# Shaping a minibinder against a HigB toxin

The binder covers a stretch of β-sheet on a Marinobacter HigB family toxin, where exposed hydrophobic side chains lie among charged and polar ones. The binder itself is a helical protein of 90 residues.

Target sequence: MRLVGRERVSSSNIGDPSAQAWLSVWMSEISEAQWSSPCDLLDHYPSAQDQGNGMFLFSIGDRGLYLEVLISFSQKIACILHISESNES

Starting binder: SFREKVELFRERYPPDPEGLAEYVEEHPEDSAASLALLAYLILKNTGGDLEKAKRVLRRHFRRSNRRFAENPERYADAIVEMVAALEEEN

The predicted pose of the binder on its target:
């Protein structure tokens, strides 16, 4: 997929090296991904949360941090929106 | 006028989601282009349902605590309407 918004990861003040490593791998995998549907995504990332309308949350390891992403499977574009803390609604 | 805003956007930015995504990658500081891309993709994801696309973008603005404008929900609605008009004319 075309990945847009990588600068939002770079500009985040995440000081945890393992969280940064996880994000680096994630960005590489998304860029190479050939997913046609939410099911394909969830097969690869079973713990991802499908919020509907192409919005997904990915758990950044088990660190209580989440990566919010908008995905268009028809356009093959993934947009990083921001990084948030876990479980607050 | 609304049509004038649509024409100004069309003159400044690529008219399609793929071209706009490439522009946003090259110009990450352009918030208007980034937000237009989000609205475009959301509108596509809802099958062209304008009201649903507006609700999705409004919720995102509330969750991200964005301060793009004095009335961020009206700004979200305006962006969705603009990108819908761009798609109709293509």
């Amino acid at each position: 997929m075309r990945l847009v918004g990588r600068e939002r990861v770079s500009s985040s003040n995440i000081g945890d090296p393992s969280a940064q490593a996880w994000l680096s791998v994630w960005m590489s995998e998304i860029s190479e991904a050939q997913w046609s549907s939410p099911c394909d995504l969830l097969d690869h990332y079973p713990s991802a949360q499908d919020q509907g309308n192409g919005m997904f949350l990915f758990s950044i390891g088990d660190r209580g941090l989440y990566l919010e992403v908008l995905i268009s499977f028809s356009q093959k574009i993934a947009c990083i929106l921001h990084i948030s803390e876990s479980n607050e609604s | 006028s609304f049509r004038e805003k649509v024409e100004l956007f069309r003159e400044r930015y690529p008219p399609d989601p793929e071209g706009l995504a490439e522009y946003v990658e090259e110009h990450p500081e352009d918030s208007a282009a980034s937000l237009a891309l989000l609205a475009y993709l959301i509108l596509k994801n809802t099958g062209g349902d304008l009201e649903k696309a507006k609700r999705v973008l409004r919720r995102h603005f509330r969750r991200s605590n964005r301060r793009f404008a004095e009335n961020p929900e009206r700004y979200a609605d305006a962006i969705v309407e603009m990108v819908a008009a761009l798609e109709e004319e293509n």

All structures and binding effects here are computed, and none is measured. Each round makes substitutions in the parent, the best binder so far, and is judged against it.

## Round 1

If Glu25Lys/Thr46Ile were made, would binding to the target suffer?

Prediction: Yes, binding would suffer. In binder helix 2, Glu25 forms salt bridges with target Arg2 and Arg6, whereas lysine keeps only the contact with target Val4. Placing a positive charge beside arginines probably costs more than is recovered by Ile46 settling against target Asn53 and binder Glu22 pairing with target Arg2.

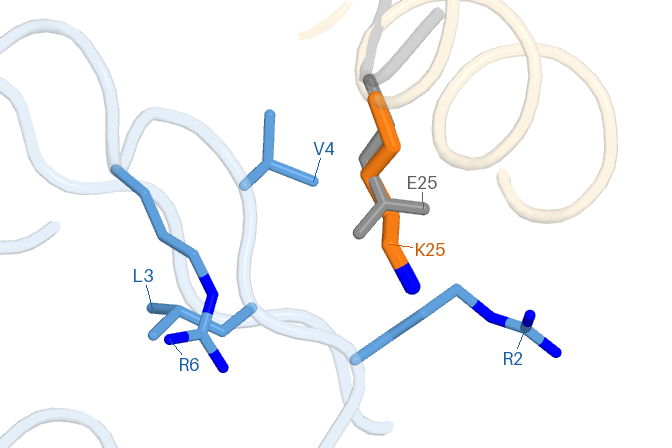
Glu25Lys, with the old side chain in gray, the new in orange, and target Arg2, Leu3, Val4 and Arg6 in blue. In every panel, a dashed line is a polar contact in that particular model; the text goes by what most predictions agree on, which may be fewer bonds.

## Round 2

Is binding better after Glu25Lys/Leu37Phe, or not?

Prediction: It is far worse. No reliable bound arrangement emerges, so the new contacts are unknown. In the parent, Leu37 of helix 3 rests on target Val4 and Cys79. A phenyl ring may crowd that spot, compounding the charge reversal.

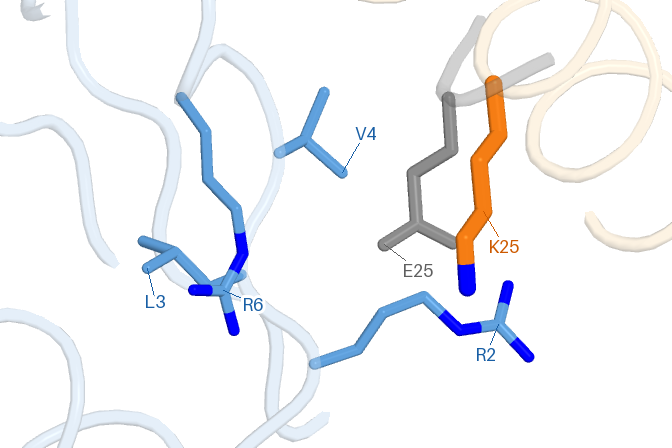
Glu25Lys beside target Arg2, Leu3, Val4 and Arg6.

## Round 3

Does Glu11Arg/Lys44Leu impair binding to the target?

Prediction: No, it improves binding. Lys44 in binder helix 3 only grazes target Gln75, while leucine lies against it. Binder position 11 has no lasting target contact either way. Added packing is a plausible cause, though neither substitution is tested alone. Both are carried forward.

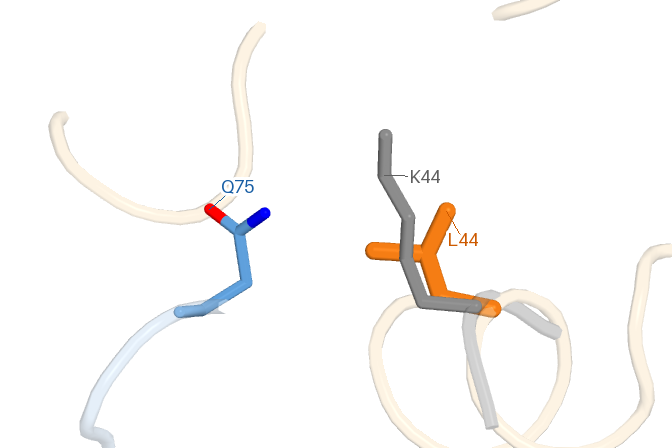
Lys44Leu beside target Gln75.

## Round 4

Does Pro15Lys/Lys52Arg strengthen binding to the target?

Prediction: No, binding stays about the same. Binder loop position 15 remains off the interface. Arg52 in helix 4 meets target Asn53 more fully than lysine does, and binder His60 gains a hydrogen bond to target Glu68, without evident benefit. The parent stays.

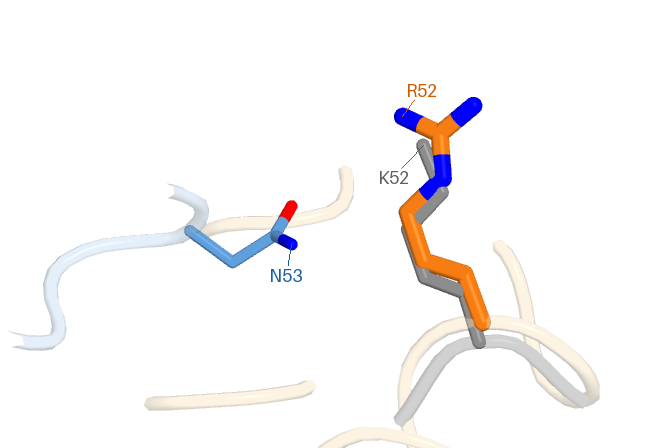
Lys52Arg beside target Asn53.

## Round 5

If Pro15Lys/Leu38Ala/Lys52Arg were made, would binding suffer?

Prediction: No, binding would actually improve. Only Leu38Ala distinguishes this from round 4, so it earns the credit in this background. Shortening this helix 3 side chain gives up most contact with target Leu70 and Leu81, yet binder His60 now leans on target Glu68 as well as hydrogen bonding to it. Less bulk may let the neighboring helix seat better. All three substitutions are kept.

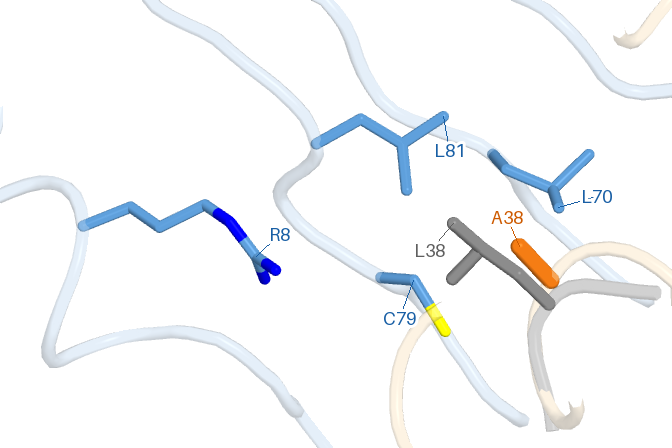
Leu38Ala with target Arg8, Leu70, Cys79 and Leu81.

## Round 6

Is binding better after Glu18Ala/Ser64Gln, or not?

Prediction: No, it is worse. Binder position 18 skims target Ile77 before and after, with alanine also brushing target Gln75. Either residue at binder position 64 sits against target His82. These similar contacts do not explain the decline.

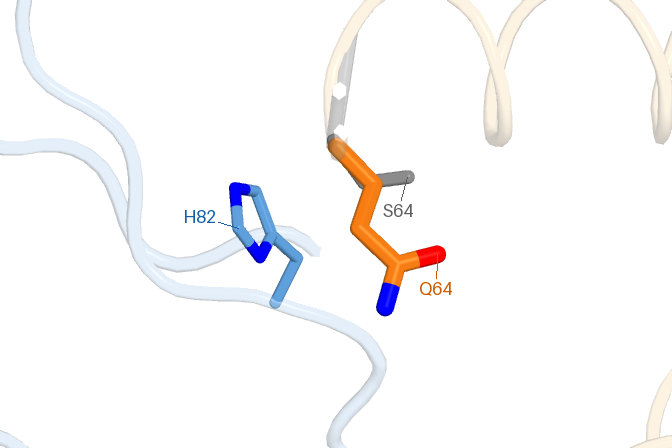
Ser64Gln beside target His82.

## Round 7

Does Pro17Glu/Glu22Asp/Asn45Met impair binding?

Prediction: Yes, binding is severely impaired. Asn45 in binder helix 3 hydrogen bonds to the backbone of target Asn53 and Ile71, which methionine's side chain cannot do. The binder adopts a different pose, with none of the three positions in steady contact. Losing that polar anchor is a likely cause, although the two lightly engaged helix 2 positions may contribute.

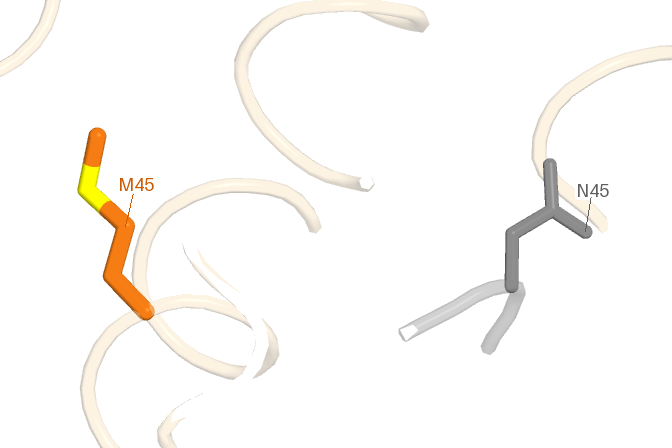
Asn45Met, with the parent laid onto the new pose and no target residue near enough to draw.

## Round 8

Does Ala21Leu/Glu25Ser strengthen binding?

Prediction: No, binding gets much weaker. Binder Ala21 fits against target Ile77, and leucine also reaches target Arg2 and Val4. However, serine gives up the salt bridge to Arg2, and binder Leu37 leaves target Val4 and Cys79. The larger residue may prop the helices off the sheet just as the charge pair is lost.

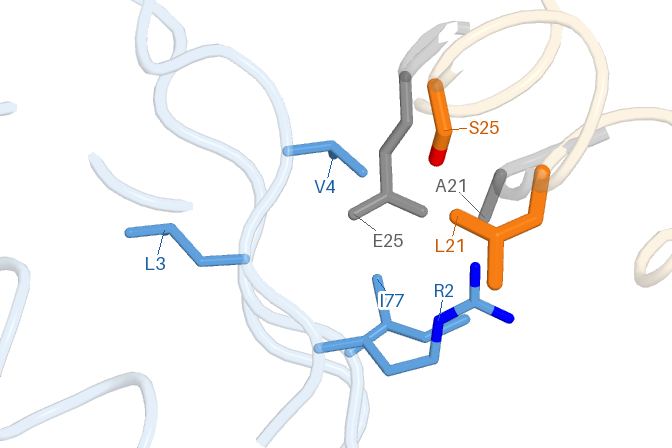
Ala21Leu/Glu25Ser with target Arg2, Leu3, Val4 and Ile77.

## Round 9

If Ala21Val/Leu41Phe/Arg59His were made, would binding suffer?

Prediction: Yes, binding would suffer greatly. In the parent, Ala21 and Leu41 share target Ile77, Leu41 also covers target Leu70 and Ser72, and Arg59 hydrogen bonds to target Gln51. The variant cannot be placed with confidence, so overfilling around Ile77 is only a conjecture.

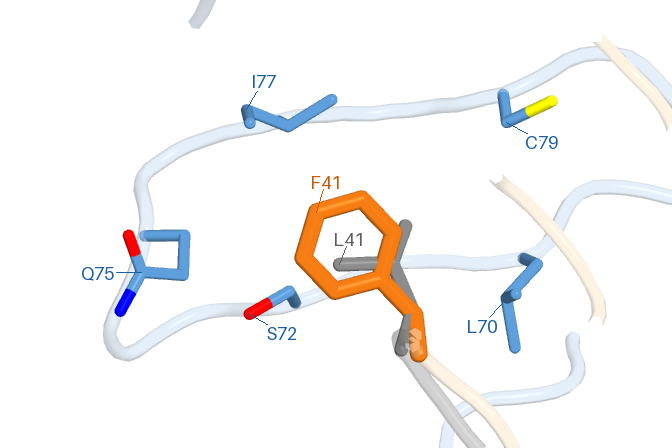
Leu41Phe with target Leu70, Ser72, Gln75, Ile77 and Cys79.

## Round 10

Is binding better after Val24Ala/Leu41Val/Arg62Ala, or not?

Prediction: It is much worse. The binder docks differently, losing the contact of Val24 with target Val4, that of Leu41 with target Leu70, Ser72 and Ile77, and the faint touch of Arg62 on target Ser89. Trimming two hydrophobic side chains probably leaves too little to grip the sheet.

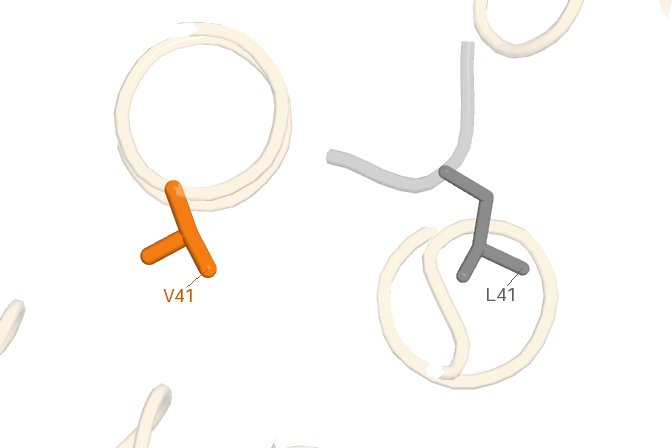
Leu41Val, with the parent superimposed on the new pose and no target residue within drawing range.

## Round 11

Does Ser34Ala/Glu88Ala impair binding?

Prediction: No, it improves binding. Binder position 34 only brushes target Arg8 in either form, and binder position 88 has no steady contact. Some packing on target Arg2, Val4 and Gln75 even disappears, so contacts do not explain the gain. Alanine favors helices and may stabilize helices 3 and 5. This design becomes the parent.

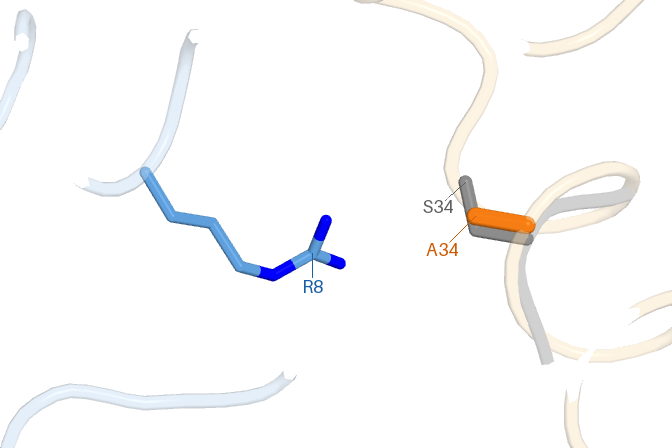
Ser34Ala beside target Arg8.

## Round 12

Does Glu25Pro/Ala34Phe strengthen binding?

Prediction: No, binding gets far weaker. Binder Phe34 reaches target Val4, Arg8, Cys79 and Leu81, well beyond alanine's range, but the pose shifts. Proline removes the salt bridge to target Arg2 and may distort helix 2, while binder Arg63 loses packing against target Glu68. The ring may act as a wedge despite its new contacts.

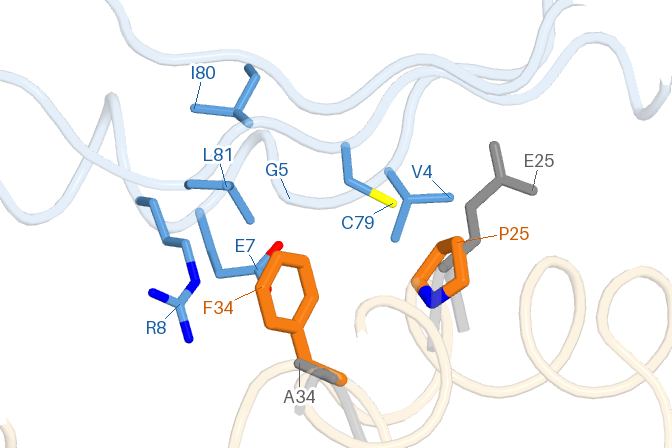
Glu25Pro/Ala34Phe with target residues including Val4, Arg8, Cys79 and Leu81.

## Round 13

If Pro28His/Asn45Ile/Arg52Tyr were made, would binding suffer?

Prediction: Yes, binding would suffer badly. The binder moves to another pose, where none of the new residues holds a contact. Its loop residue Pro28 no longer meets target Glu7, and isoleucine cannot reproduce the hydrogen bonds from Asn45 to the target backbone. The echo of round 7 suggests that Asn45 fixes the orientation, though neither round isolates it.

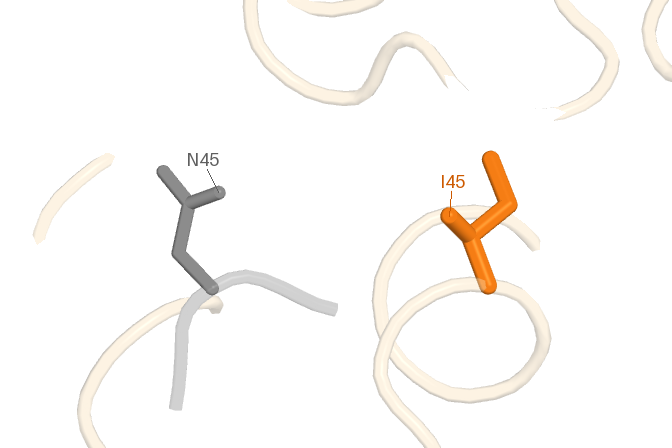
Asn45Ile, with the parent overlaid on the new pose and no target residue close enough to show.

## Round 14

Is binding better after Leu37Ile/Arg59Gln, or not?

Prediction: No, it is far worse. Isoleucine keeps little of binder Leu37's contact with target Cys79. In helix 4, glutamine loses Arg59's hydrogen bond to target Gln51 and its contact with target Ser89. Binder Ala21 also slips off target Ile77. Both replacements may lack the shape or reach these sites need.

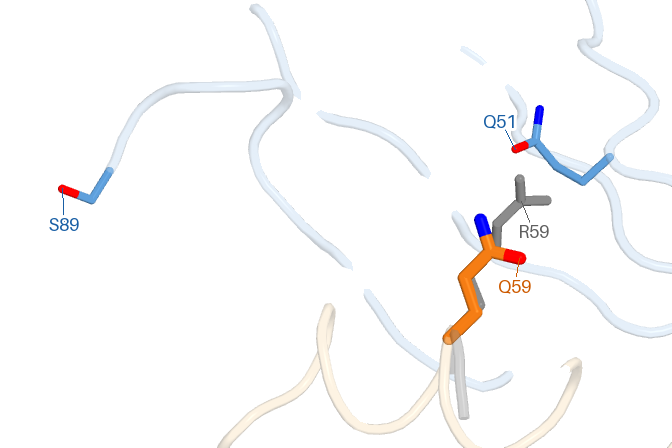
Arg59Gln with target Gln51 and Ser89.

## Round 15

Does Arg59Tyr/Ser64Thr impair binding?

Prediction: Yes, binding is strongly impaired. Threonine preserves the contact with target His82, but tyrosine only skims target Gln51 and Glu68. Binder positions 59 and 63 both lose their hydrogen bonds to Gln51, and binder His60 and Arg63 lose packing against Glu68. The stiff ring may upset this polar network, though threonine could share the blame.

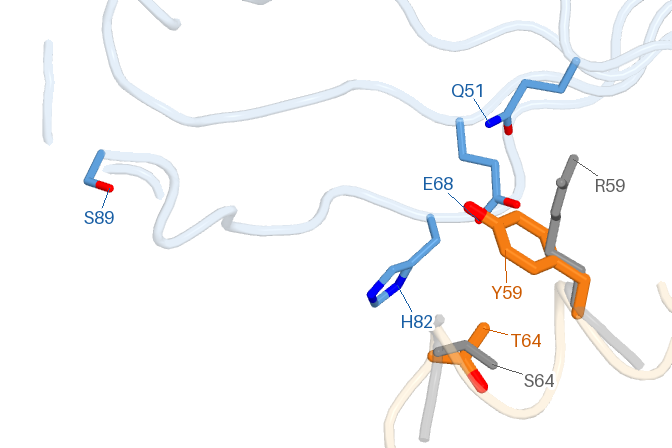
Arg59Tyr/Ser64Thr with target Gln51, Glu68, His82 and Ser89.

## Round 16

Does Glu25Asp/Arg63His strengthen binding?

Prediction: No, binding weakens sharply. Binder Arg63 forms a salt bridge with target Glu68, lies on target Leu57, and hydrogen bonds to target Gln51 and the backbone of target Glu88. Histidine retains just a light touch on target His82. Aspartate keeps Glu25's charge but loses its bridge to target Arg2, so length seems important at both sites.

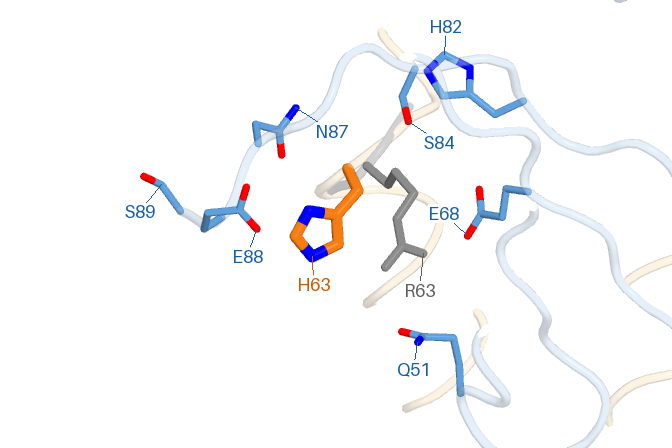
Arg63His with target residues including Gln51, Glu68, His82 and Glu88.

## Round 17

If Glu18Asp/Ala38Val/His60Gln were made, would binding suffer?

Prediction: Yes, binding would suffer heavily. Binder Asp18 gains a salt bridge to target Arg2, and Val38 presses on target Leu70 and Leu81. Glutamine, however, loses His60's hydrogen bond to target Glu68, and binder Arg63 loses packing against target Leu57 and Glu68. As round 5 suggests, bulk at position 38 may hinder the seating of helix 4.

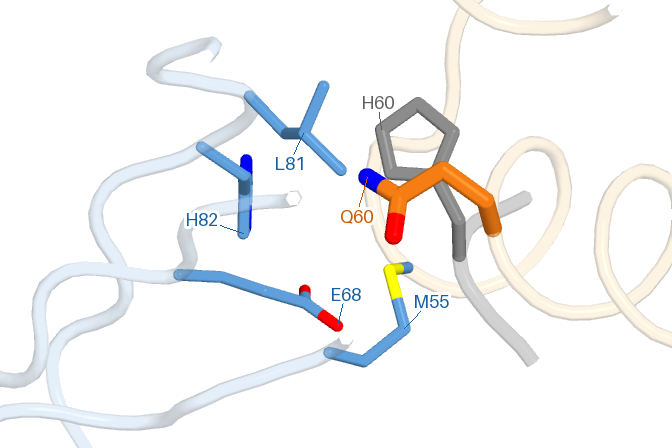
His60Gln with target Met55, Glu68, Leu81 and His82.

## Round 18

Is binding better after Ala21Gly/Arg59Lys/Arg66Tyr, or not?

Prediction: It is much worse. Glycine removes the methyl group that meets target Ile77 and may loosen helix 2. Lysine, though still positive, loses the hydrogen bond to target Gln51. Any relief from removing the charge of binder loop residue Arg66 near target Arg8 appears to be outweighed.

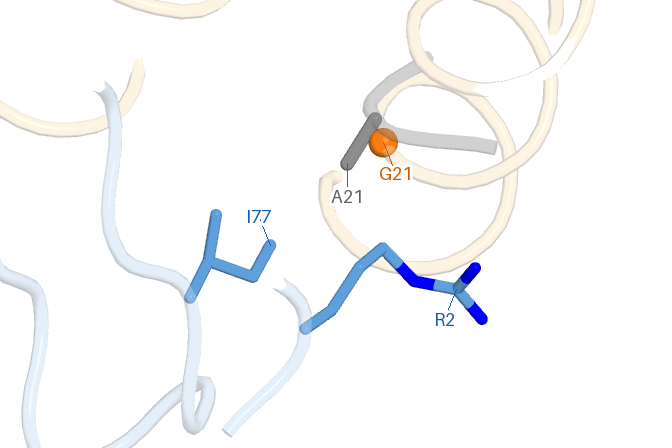
Ala21Gly with target Arg2 and Ile77.

## The resulting design

The best design comes from round 11 and carries Glu11Arg/Pro15Lys/Ser34Ala/Leu38Ala/Lys44Leu/Lys52Arg/Glu88Ala. It is predicted to bind far better than the starting binder, with a confidently modelled interface.

Final binder: SFREKVELFRRRYPKDPEGLAEYVEEHPEDSAAALALAAYLILLNTGGDLERAKRVLRRHFRRSNRRFAENPERYADAIVEMVAALEAEN

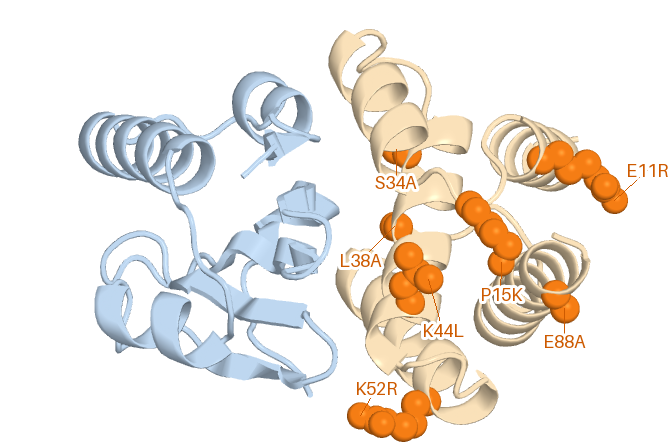
The final complex, with the target in pale blue, the binder in pale orange and the side chains changed from the start as orange spheres.

## What this target wants

Over the sheet, the predictions favor hydrophobic side chains of closely matched size: binder Ala21 and Leu41 on target Ile77, Val24 on target Val4, Leu37 on target Cys79, and Ile42 on target Leu70. Alanine is preferred at binder positions 34 and 38, even though larger residues there touch more of the target.

Around that patch, they favor polar groups with the reach to meet specific partners. Binder Glu25 pairs with target Arg2, and binder Asn45 hydrogen bonds to the target backbone. In binder helix 4, Arg59, His60 and Arg63 form a network with target Gln51 and Glu68.

The predictions argue against reversing or shortening Glu25, making position 45 hydrophobic, replacing the arginines at 59 and 63, or putting aromatic rings at binder positions 34, 37 and 41. Because the substitutions come in groups, most of these preferences are inferences from recurring patterns.